# A helical minibinder against a SelB C-terminal domain

The target is a SelB C-terminal domain-containing protein from Burkholderiales: ARARARGEPEERVRQVLRKLLRRGEVAQVVKDLFYHRERVAELVALAIDLAARPEGLNAAAFRDATGLGRKRAIQILEFFDRTGLTRRLRDTHVLRNDSAYLGAGQAVS

The starting binder has 72 residues: GESEEERERRRKELREEIIELWWLSLGVQQKLSEAAEKASGEVAEEIKIIARLLRRIFKRKLQELLDKYRAV

Predicted complex (target, then binder):
């Protein structure tokens, strides 16, 4: 039988990635997409620059600025939404502006 | 006022602060999630409450920095 659980290259890669996640050296955007901090920082810088423009941050603009495919660009923008960098508004992603209100979607009692 | 070079330096500094704070929030949330999975019962629920409170604090601070960035 194959020794898949005892050090197959795929499992060793997963173990390394889990260790890097715990050490805070990579971020997991989706199941099989990990970026090192420096790459994520580049993507974040582009996103906040685009979001500050009148046209706003949308998938097409982000794709054009990054050179990524459309699916990958959307995955990254959704990651930014879920992690608190941006908020989805129709077809755009805005810098978060929930400054005065704490109660939407949370338990307060 | 402020020269364009001073403005660009301030923009760069804010960008670094935003990225650093956001990255810290990711790490904190990751560790709290791991801790909640290992815990049981009331301890796990207490960790989740702490995670929600910290997420709110990070969100507010990030918004303050993002507002400053947009104003540069």
């Amino acid at each position: 039988a194959r020794a898949r659980a005892r050090g197959e290259p795929e499992e060793r890669v997963r173990q390394v990635l889990r260790k890097l996640l715990r050490r805070g050296e990579v971020a997991q955007v989706v199941k099989d997409l990990f970026y090192h901090r420096e790459r994520v920082a580049e993507l974040v810088a582009l996103a906040i620059d685009l979001a500050a423009r009148p046209e706003g941050l949308n998938a097409a603009a982000f794709r054009d600025a990054t050179g990524l495919g459309r699916k990958r660009a959307i995955q990254i923008l959704e990651f930014f939404d879920r992690t608190g960098l941006t908020r989805r508004l129709r077809d755009t992603h805005v810098l978060r502006n929930d400054s005065a209100y704490l109660g939407a979607g949370q338990a307060v009692s | 006022g402020e020269s364009e070079e001073e403005r660009e330096r301030r923009r760069k500094e804010l960008r670094e602060e935003i990225i650093e704070l956001w990255w810290l929030s990711l790490g904190v949330q990751q560790k709290l999630s791991e801790a909640a999975e290992k815990a049981s019962g009331e301890v796990a629920e207490e960790i989740k409450i702490i995670a929600r409170l910290l997420r709110r604090i990070f969100k507010r601070k990030l918004q303050e920095l993002l507002d400053k960035y947009r104003a540069v």

The site centres on a hydrophobic patch formed by the target's Val40, Val44, Ile48, Phe79, Phe80 and Leu85. The binder's first helix lies across it, reaching from target Asp49 to target Arg22, while its second helix meets the target's Leu95 strand and the loop that follows. All structures and outcomes here are computed, and none has been tested experimentally.

## The rim and the Leu95 strand

The calculation is indifferent to p.Glu34Ala + p.Arg60Glu. Binder Glu34 gives up its packing against target Arg22, and position 60, which only grazed target Ala100 and Leu102, loses touch. These peripheral contacts appear to contribute little, and the starting sequence remains the working design.

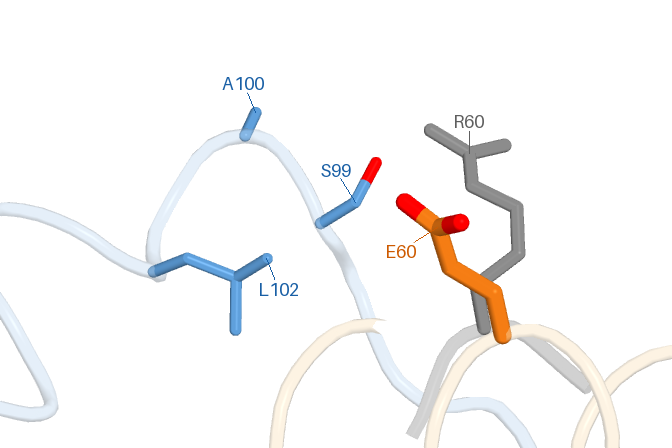
The binder's p.Arg60Glu, old side chain gray and new orange, beside target Ser99, Ala100 and Leu102 in blue. In every panel, a dashed line is a polar contact in that particular model; some don't hold up in repeat predictions, and the text doesn't count them.

The change p.Arg70Lys is also neutral and is not kept. Lysine packs on target Leu95 as arginine did. Elsewhere, the binder's Arg15 salt bridge and Tyr69 hydrogen bond to target Asp49 disappear at no evident cost.

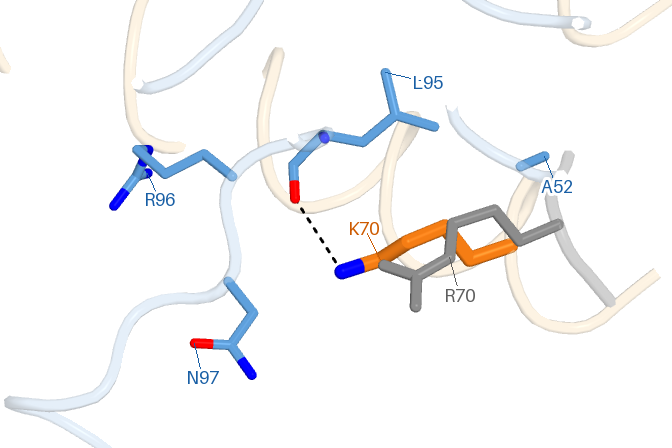
The change p.Arg70Lys with target Leu95, Arg96 and Asn97.

## The first helix on the hydrophobic patch

With p.Ile19Val + p.Leu26Lys, the design is strongly disfavored and cannot be placed reliably. Binder Ile19 had packed on target Ala41 and Val44, and Leu26 on target Thr83. Valine shortens one contact and lysine brings a charge to the patch's edge, but their effects cannot be separated.

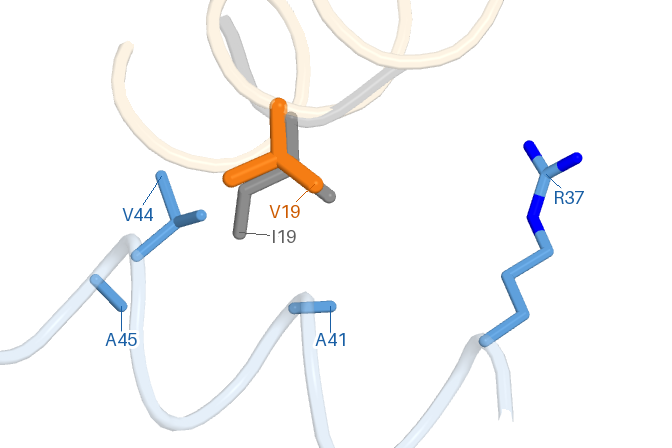
The change p.Ile19Val with target Ala41, Val44 and Ala45.

The pair p.Glu20Ala + p.Trp23Phe comes out level and is set aside. Position 20 only brushes target Arg37 either way. Phenylalanine keeps tryptophan's packing on target Gly24, Arg37 and Val40, but loses Val26, Ala27 and the hydrogen bond to the Gly24 backbone. A smaller aromatic ring seems adequate here.

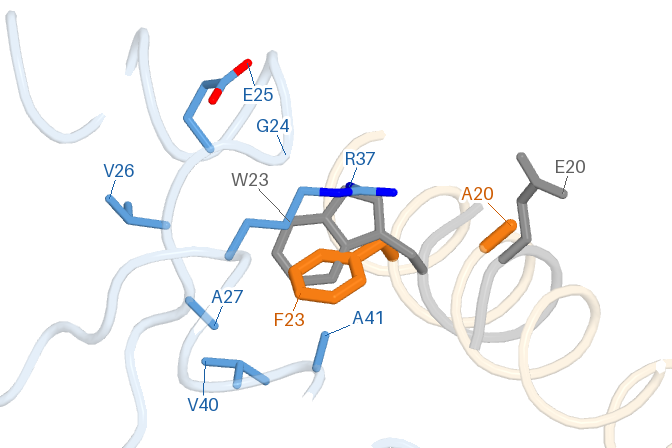
The changes p.Trp23Phe and p.Glu20Ala with target Gly24, Arg37 and Val40.

The calculation strongly disfavors p.Trp23Ala + p.Gln63Asp, finding no dependable binding mode. Alanine removes the ring that lay between target Gly24 and Val40. Aspartate replaces a glutamine that hydrogen-bonded to the backbone of target Arg96 and Asn97, and it cannot donate such bonds. Either loss could be responsible.

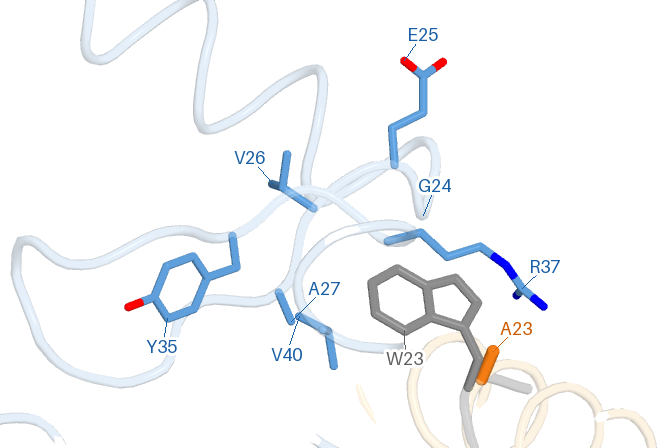
The change p.Trp23Ala, overlaid on the earlier pose, with target Val26, Arg37 and Val40.

## The flanking loops and the aromatic pair

The design with p.Gly27Val + p.Lys59Ser is favored and becomes the working design. Binder Val27 packs on target Gly24, where glycine made no steady contact. Ser59 gives up lysine's salt bridge to target Asp98 and just skims Arg96. The added packing may outweigh an exposed ion pair, though neither change is tested alone.

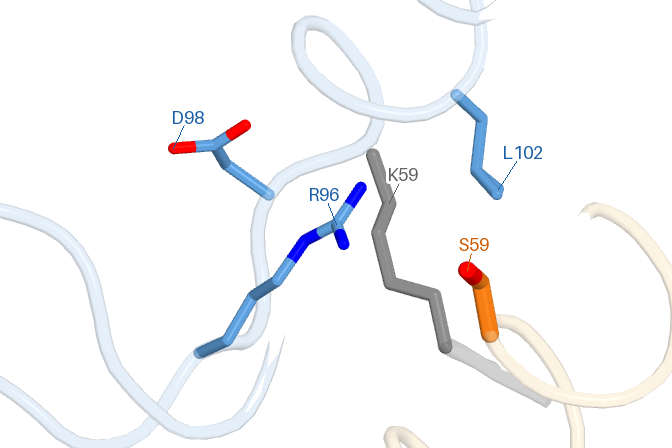
The change p.Lys59Ser with target Arg96, Asp98 and Leu102.

The combination p.Trp22Phe + p.Trp23Glu + p.Tyr69Lys is heavily disfavored, with no trustworthy pose. Binder Trp22 had filled the target's hydrophobic patch, Trp23 lay beside it, and Tyr69 packed on target Ile48 and hydrogen-bonded to Asp49. Replacing two packed rings with charges is a plausible cause, but blame cannot be assigned.

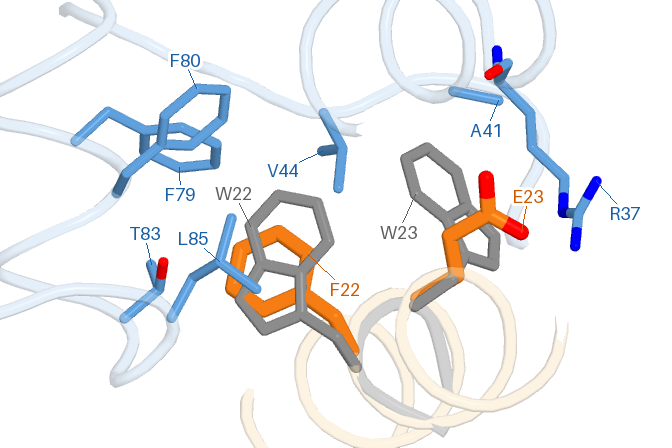
The changes p.Trp22Phe and p.Trp23Glu, overlaid on the earlier pose, with target Arg37, Val44 and Phe79.

On its own, p.Leu66Ile is favored and carried forward. Both isomers pack on target Leu95 and Arg96, and binder Trp23 actually loses its packing on target Gly24. The contacts do not explain the gain, although the β-branched side chain may fit the strand better.

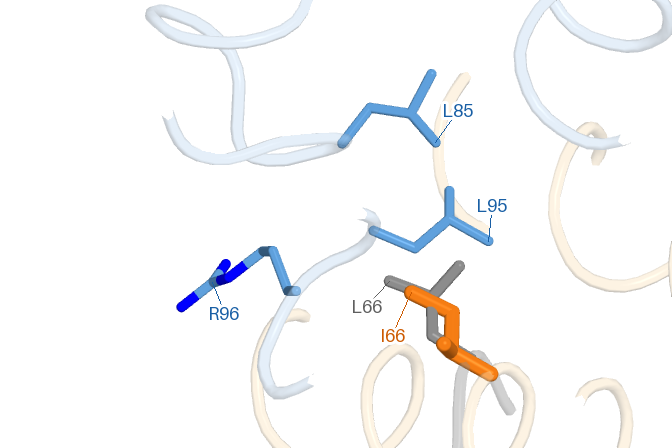
The change p.Leu66Ile with target Leu85, Leu95 and Arg96.

The calculation comes down heavily against p.Trp22Phe + p.Trp23Ala. Binder Phe22 keeps all of tryptophan's packing partners but loses its hydrogen bonds to target Thr83. Ala23 makes no steady contact, and the binder shifts. The vacated surface around target Arg37 and Val40 is the likelier problem.

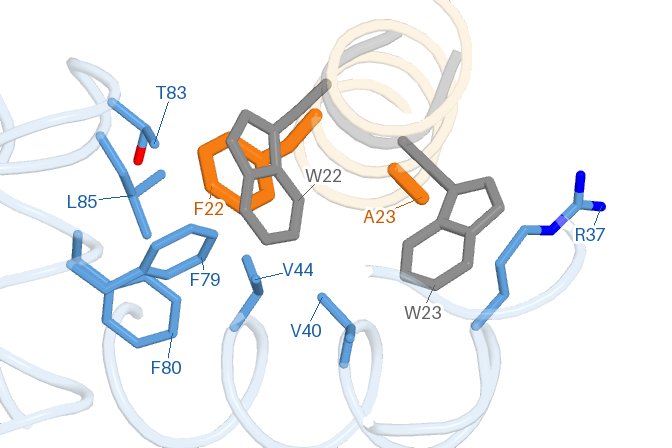
The changes p.Trp22Phe and p.Trp23Ala with target Arg37, Val40, Phe79 and Thr83.

The set p.Lys31Gln + p.Lys38Arg + p.Gln63Asn is favored, and all three enter the working design. Binder Gln31 preserves lysine's hydrogen bond to the backbone of target Arg22, while position 38 has no steady contact before or after. Asn63, like glutamine, hydrogen-bonds to target Asn97, and it adds packing on Asp98. Removing a positive charge near target Arg22 may help, but no single change can take the credit.

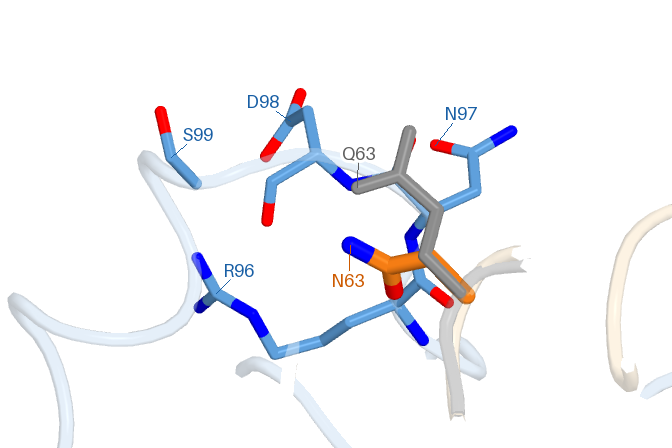
The change p.Gln63Asn with target Arg96, Asn97 and Asp98.

The calculation favors p.Arg15Lys + p.Trp22Phe, and both are kept. Binder Lys15 retains arginine's packing on target Ala45 and Ile48 and its salt bridge to Asp49. Phe22 packs on target Val40, Val44, Phe79, Phe80, Thr83 and Leu85, while binder Leu26 moves from target Thr83 to Ala27 and Phe79. The source of the gain is uncertain, but the pocket evidently does not require tryptophan's hydrogen bonds.

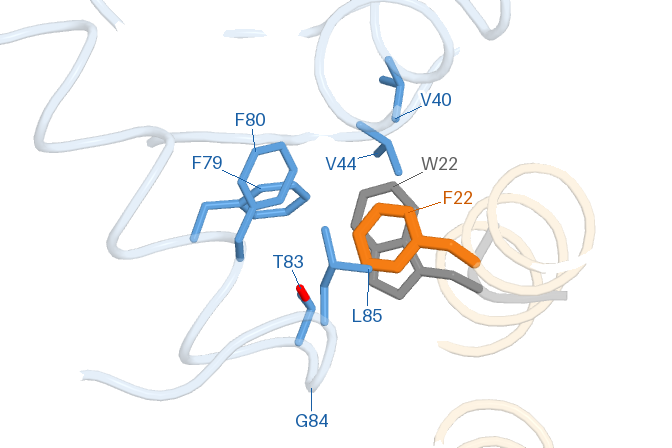
The change p.Trp22Phe with target Val40, Val44, Phe79, Phe80, Thr83 and Leu85.

## The surface around target Arg37

Alone, p.Trp23Ala is strongly disfavored. The tryptophan had packed on target Glu25, Val26, Ala27, His36, Arg37 and Val40, and alanine holds none of them. Binder Phe22 also loses target Val40 and Phe79, suggesting that the ring at 23 helps seat its neighbour.

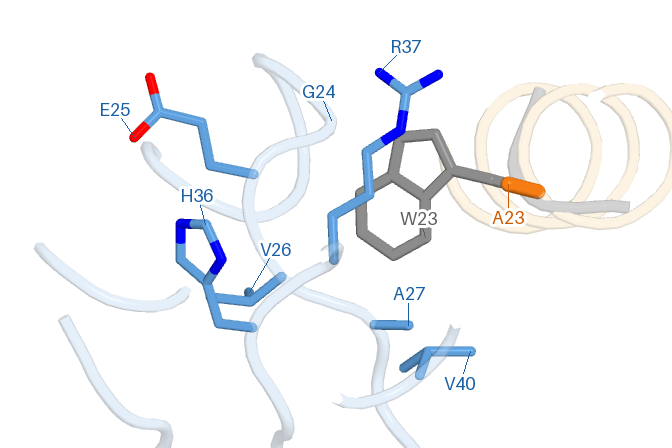
The change p.Trp23Ala with target Val26, His36, Arg37 and Val40.

The pair p.Trp23Ala + p.Ser25Ala is likewise strongly disfavored. Binder Ala23 only brushes target Arg37, and position 25, previously without steady contact, merely grazes target Leu102. New packing of binder Arg55 and Ser59 on target Tyr101 apparently cannot replace the ring.

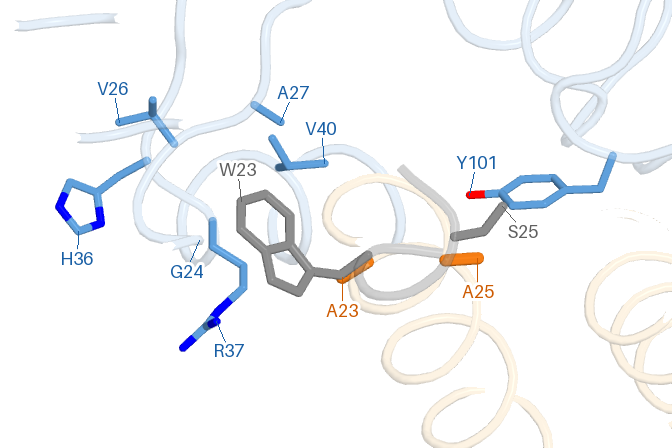
The changes p.Trp23Ala and p.Ser25Ala with target Arg37, Val40 and Tyr101.

With p.Ile19Ala + p.Trp23Ala, the calculation shows no real preference, and the working design stands. The binder shifts: Ala19 keeps isoleucine's partners, target Ala41, Val44 and Ala45, while Ala23 now packs on target Arg37, Val40 and Ala41. Two small side chains a turn apart may let the helix settle closer, so the need for bulk at 23 seems to depend on position 19.

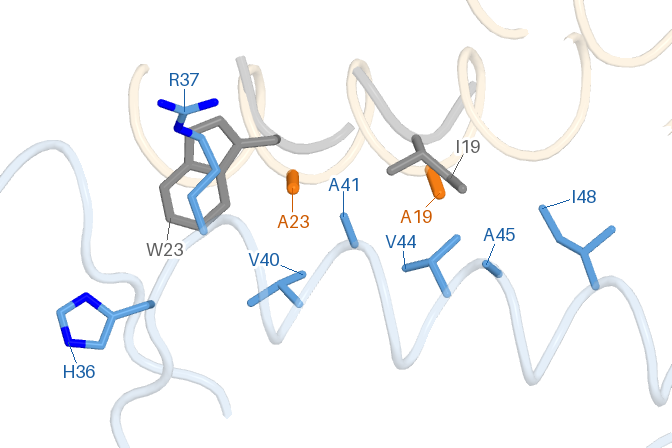
The changes p.Trp23Ala and p.Ile19Ala with target Arg37, Val40, Ala41 and Val44.

## The charged flanks at target Asp49 and Arg22

The design with p.Lys15His + p.Arg70His is strongly disfavored, and its pose shifts. Binder His15 keeps target Ala45 but loses Ile48 and the Asp49 salt bridge. His70 trades arginine's hydrogen bond to the target Leu95 backbone for one to the Ile48 backbone, packing on Ile48 and Ala52. Shorter and mostly uncharged, histidine may be a poor stand-in at either position.

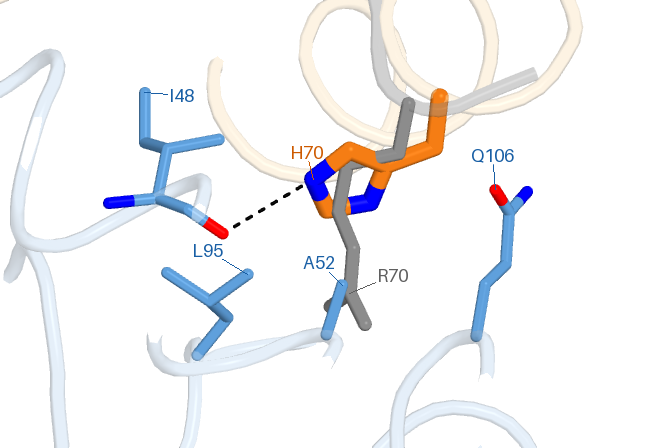
The change p.Arg70His, with the old binder overlaid on the new pose, beside target Ile48, Ala52 and Leu95.

The set p.Glu34Gln + p.Arg55Lys + p.Asp67Asn makes no appreciable difference and is not adopted. Binder Gln34 exchanges the salt bridge to target Arg22 for a hydrogen bond to the Arg18 backbone, packing on Leu21 and Arg22. Position 55 still only skims target Arg82, and position 67 goes from packing on target Asn97 to hydrogen-bonding with it. These polar contacts look interchangeable.

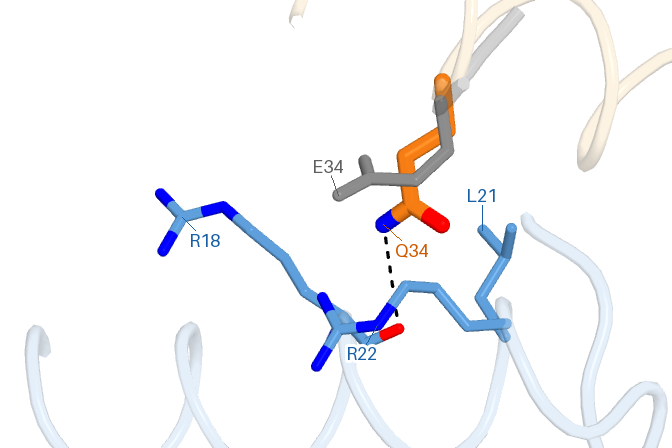
The change p.Glu34Gln with target Arg18, Leu21 and Arg22.

The calculation disfavors p.Lys15Tyr + p.Glu20Lys. Binder Tyr15 keeps target Ala45 and hydrogen-bonds to the Ala41 backbone, but loses Ile48 and Asp49. Lys20 grazes target Arg37 as glutamate did, now with a like charge. The binder shifts, and its Ile18, Ile19 and Phe22 each lose packing, which may account for the result.

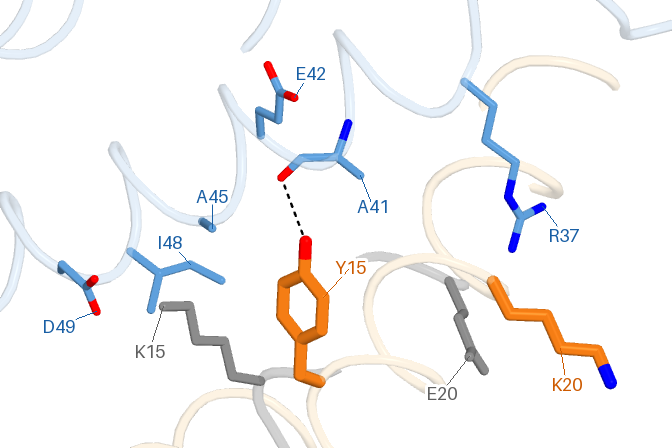
The changes p.Lys15Tyr and p.Glu20Lys with target Arg37, Ala41, Ala45 and Asp49.

## The interface as a whole

The best design carries p.Arg15Lys + p.Trp22Phe + p.Gly27Val + p.Lys31Gln + p.Lys38Arg + p.Lys59Ser + p.Gln63Asn + p.Leu66Ile. It is strongly favored over the start, with a confidently predicted interface.

Its sequence is: GESEEERERRRKELKEEIIELFWLSLVVQQQLSEAAERASGEVAEEIKIIARLLRRIFSRKLNELIDKYRAV

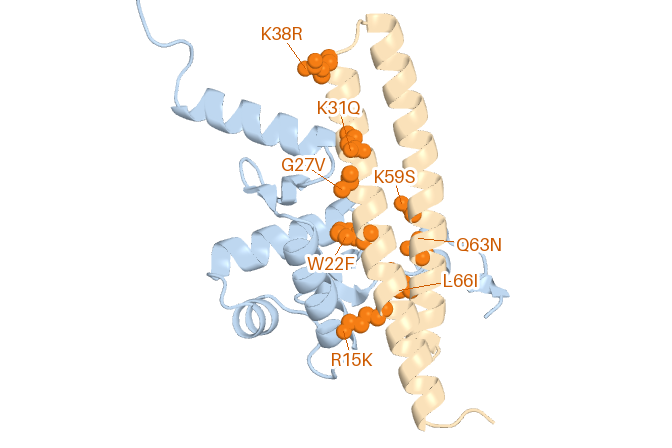
The final complex, target pale blue and binder pale orange, with side chains that differ from the start as orange spheres.

The predictions favor a hydrophobic face on the binder's first helix: isoleucines at 18 and 19 against the target's Ala41 to Ile48 stretch, phenylalanine or tryptophan at 22 in the Phe79 and Phe80 pocket, and leucine at 26 alongside. Position 23 prefers an aromatic ring over target Arg37 and Val40, with alanine tolerated only when 19 is also alanine.

On the second helix, the calculation prefers isoleucine to leucine at 66, against target Leu95. The favored designs also keep Tyr69 on target Ile48, an amide at 63, and a long basic side chain at 15 near target Asp49, although that salt bridge is not always needed. Rim positions such as 34, 55 and 60 appear permissive.

The predictions argue against removing the ring at 23 alone. Less certainly, since these changes came in combinations, they argue against charges at 23, 26 or 69, aspartate at 63, rings at 15 and histidine at 70.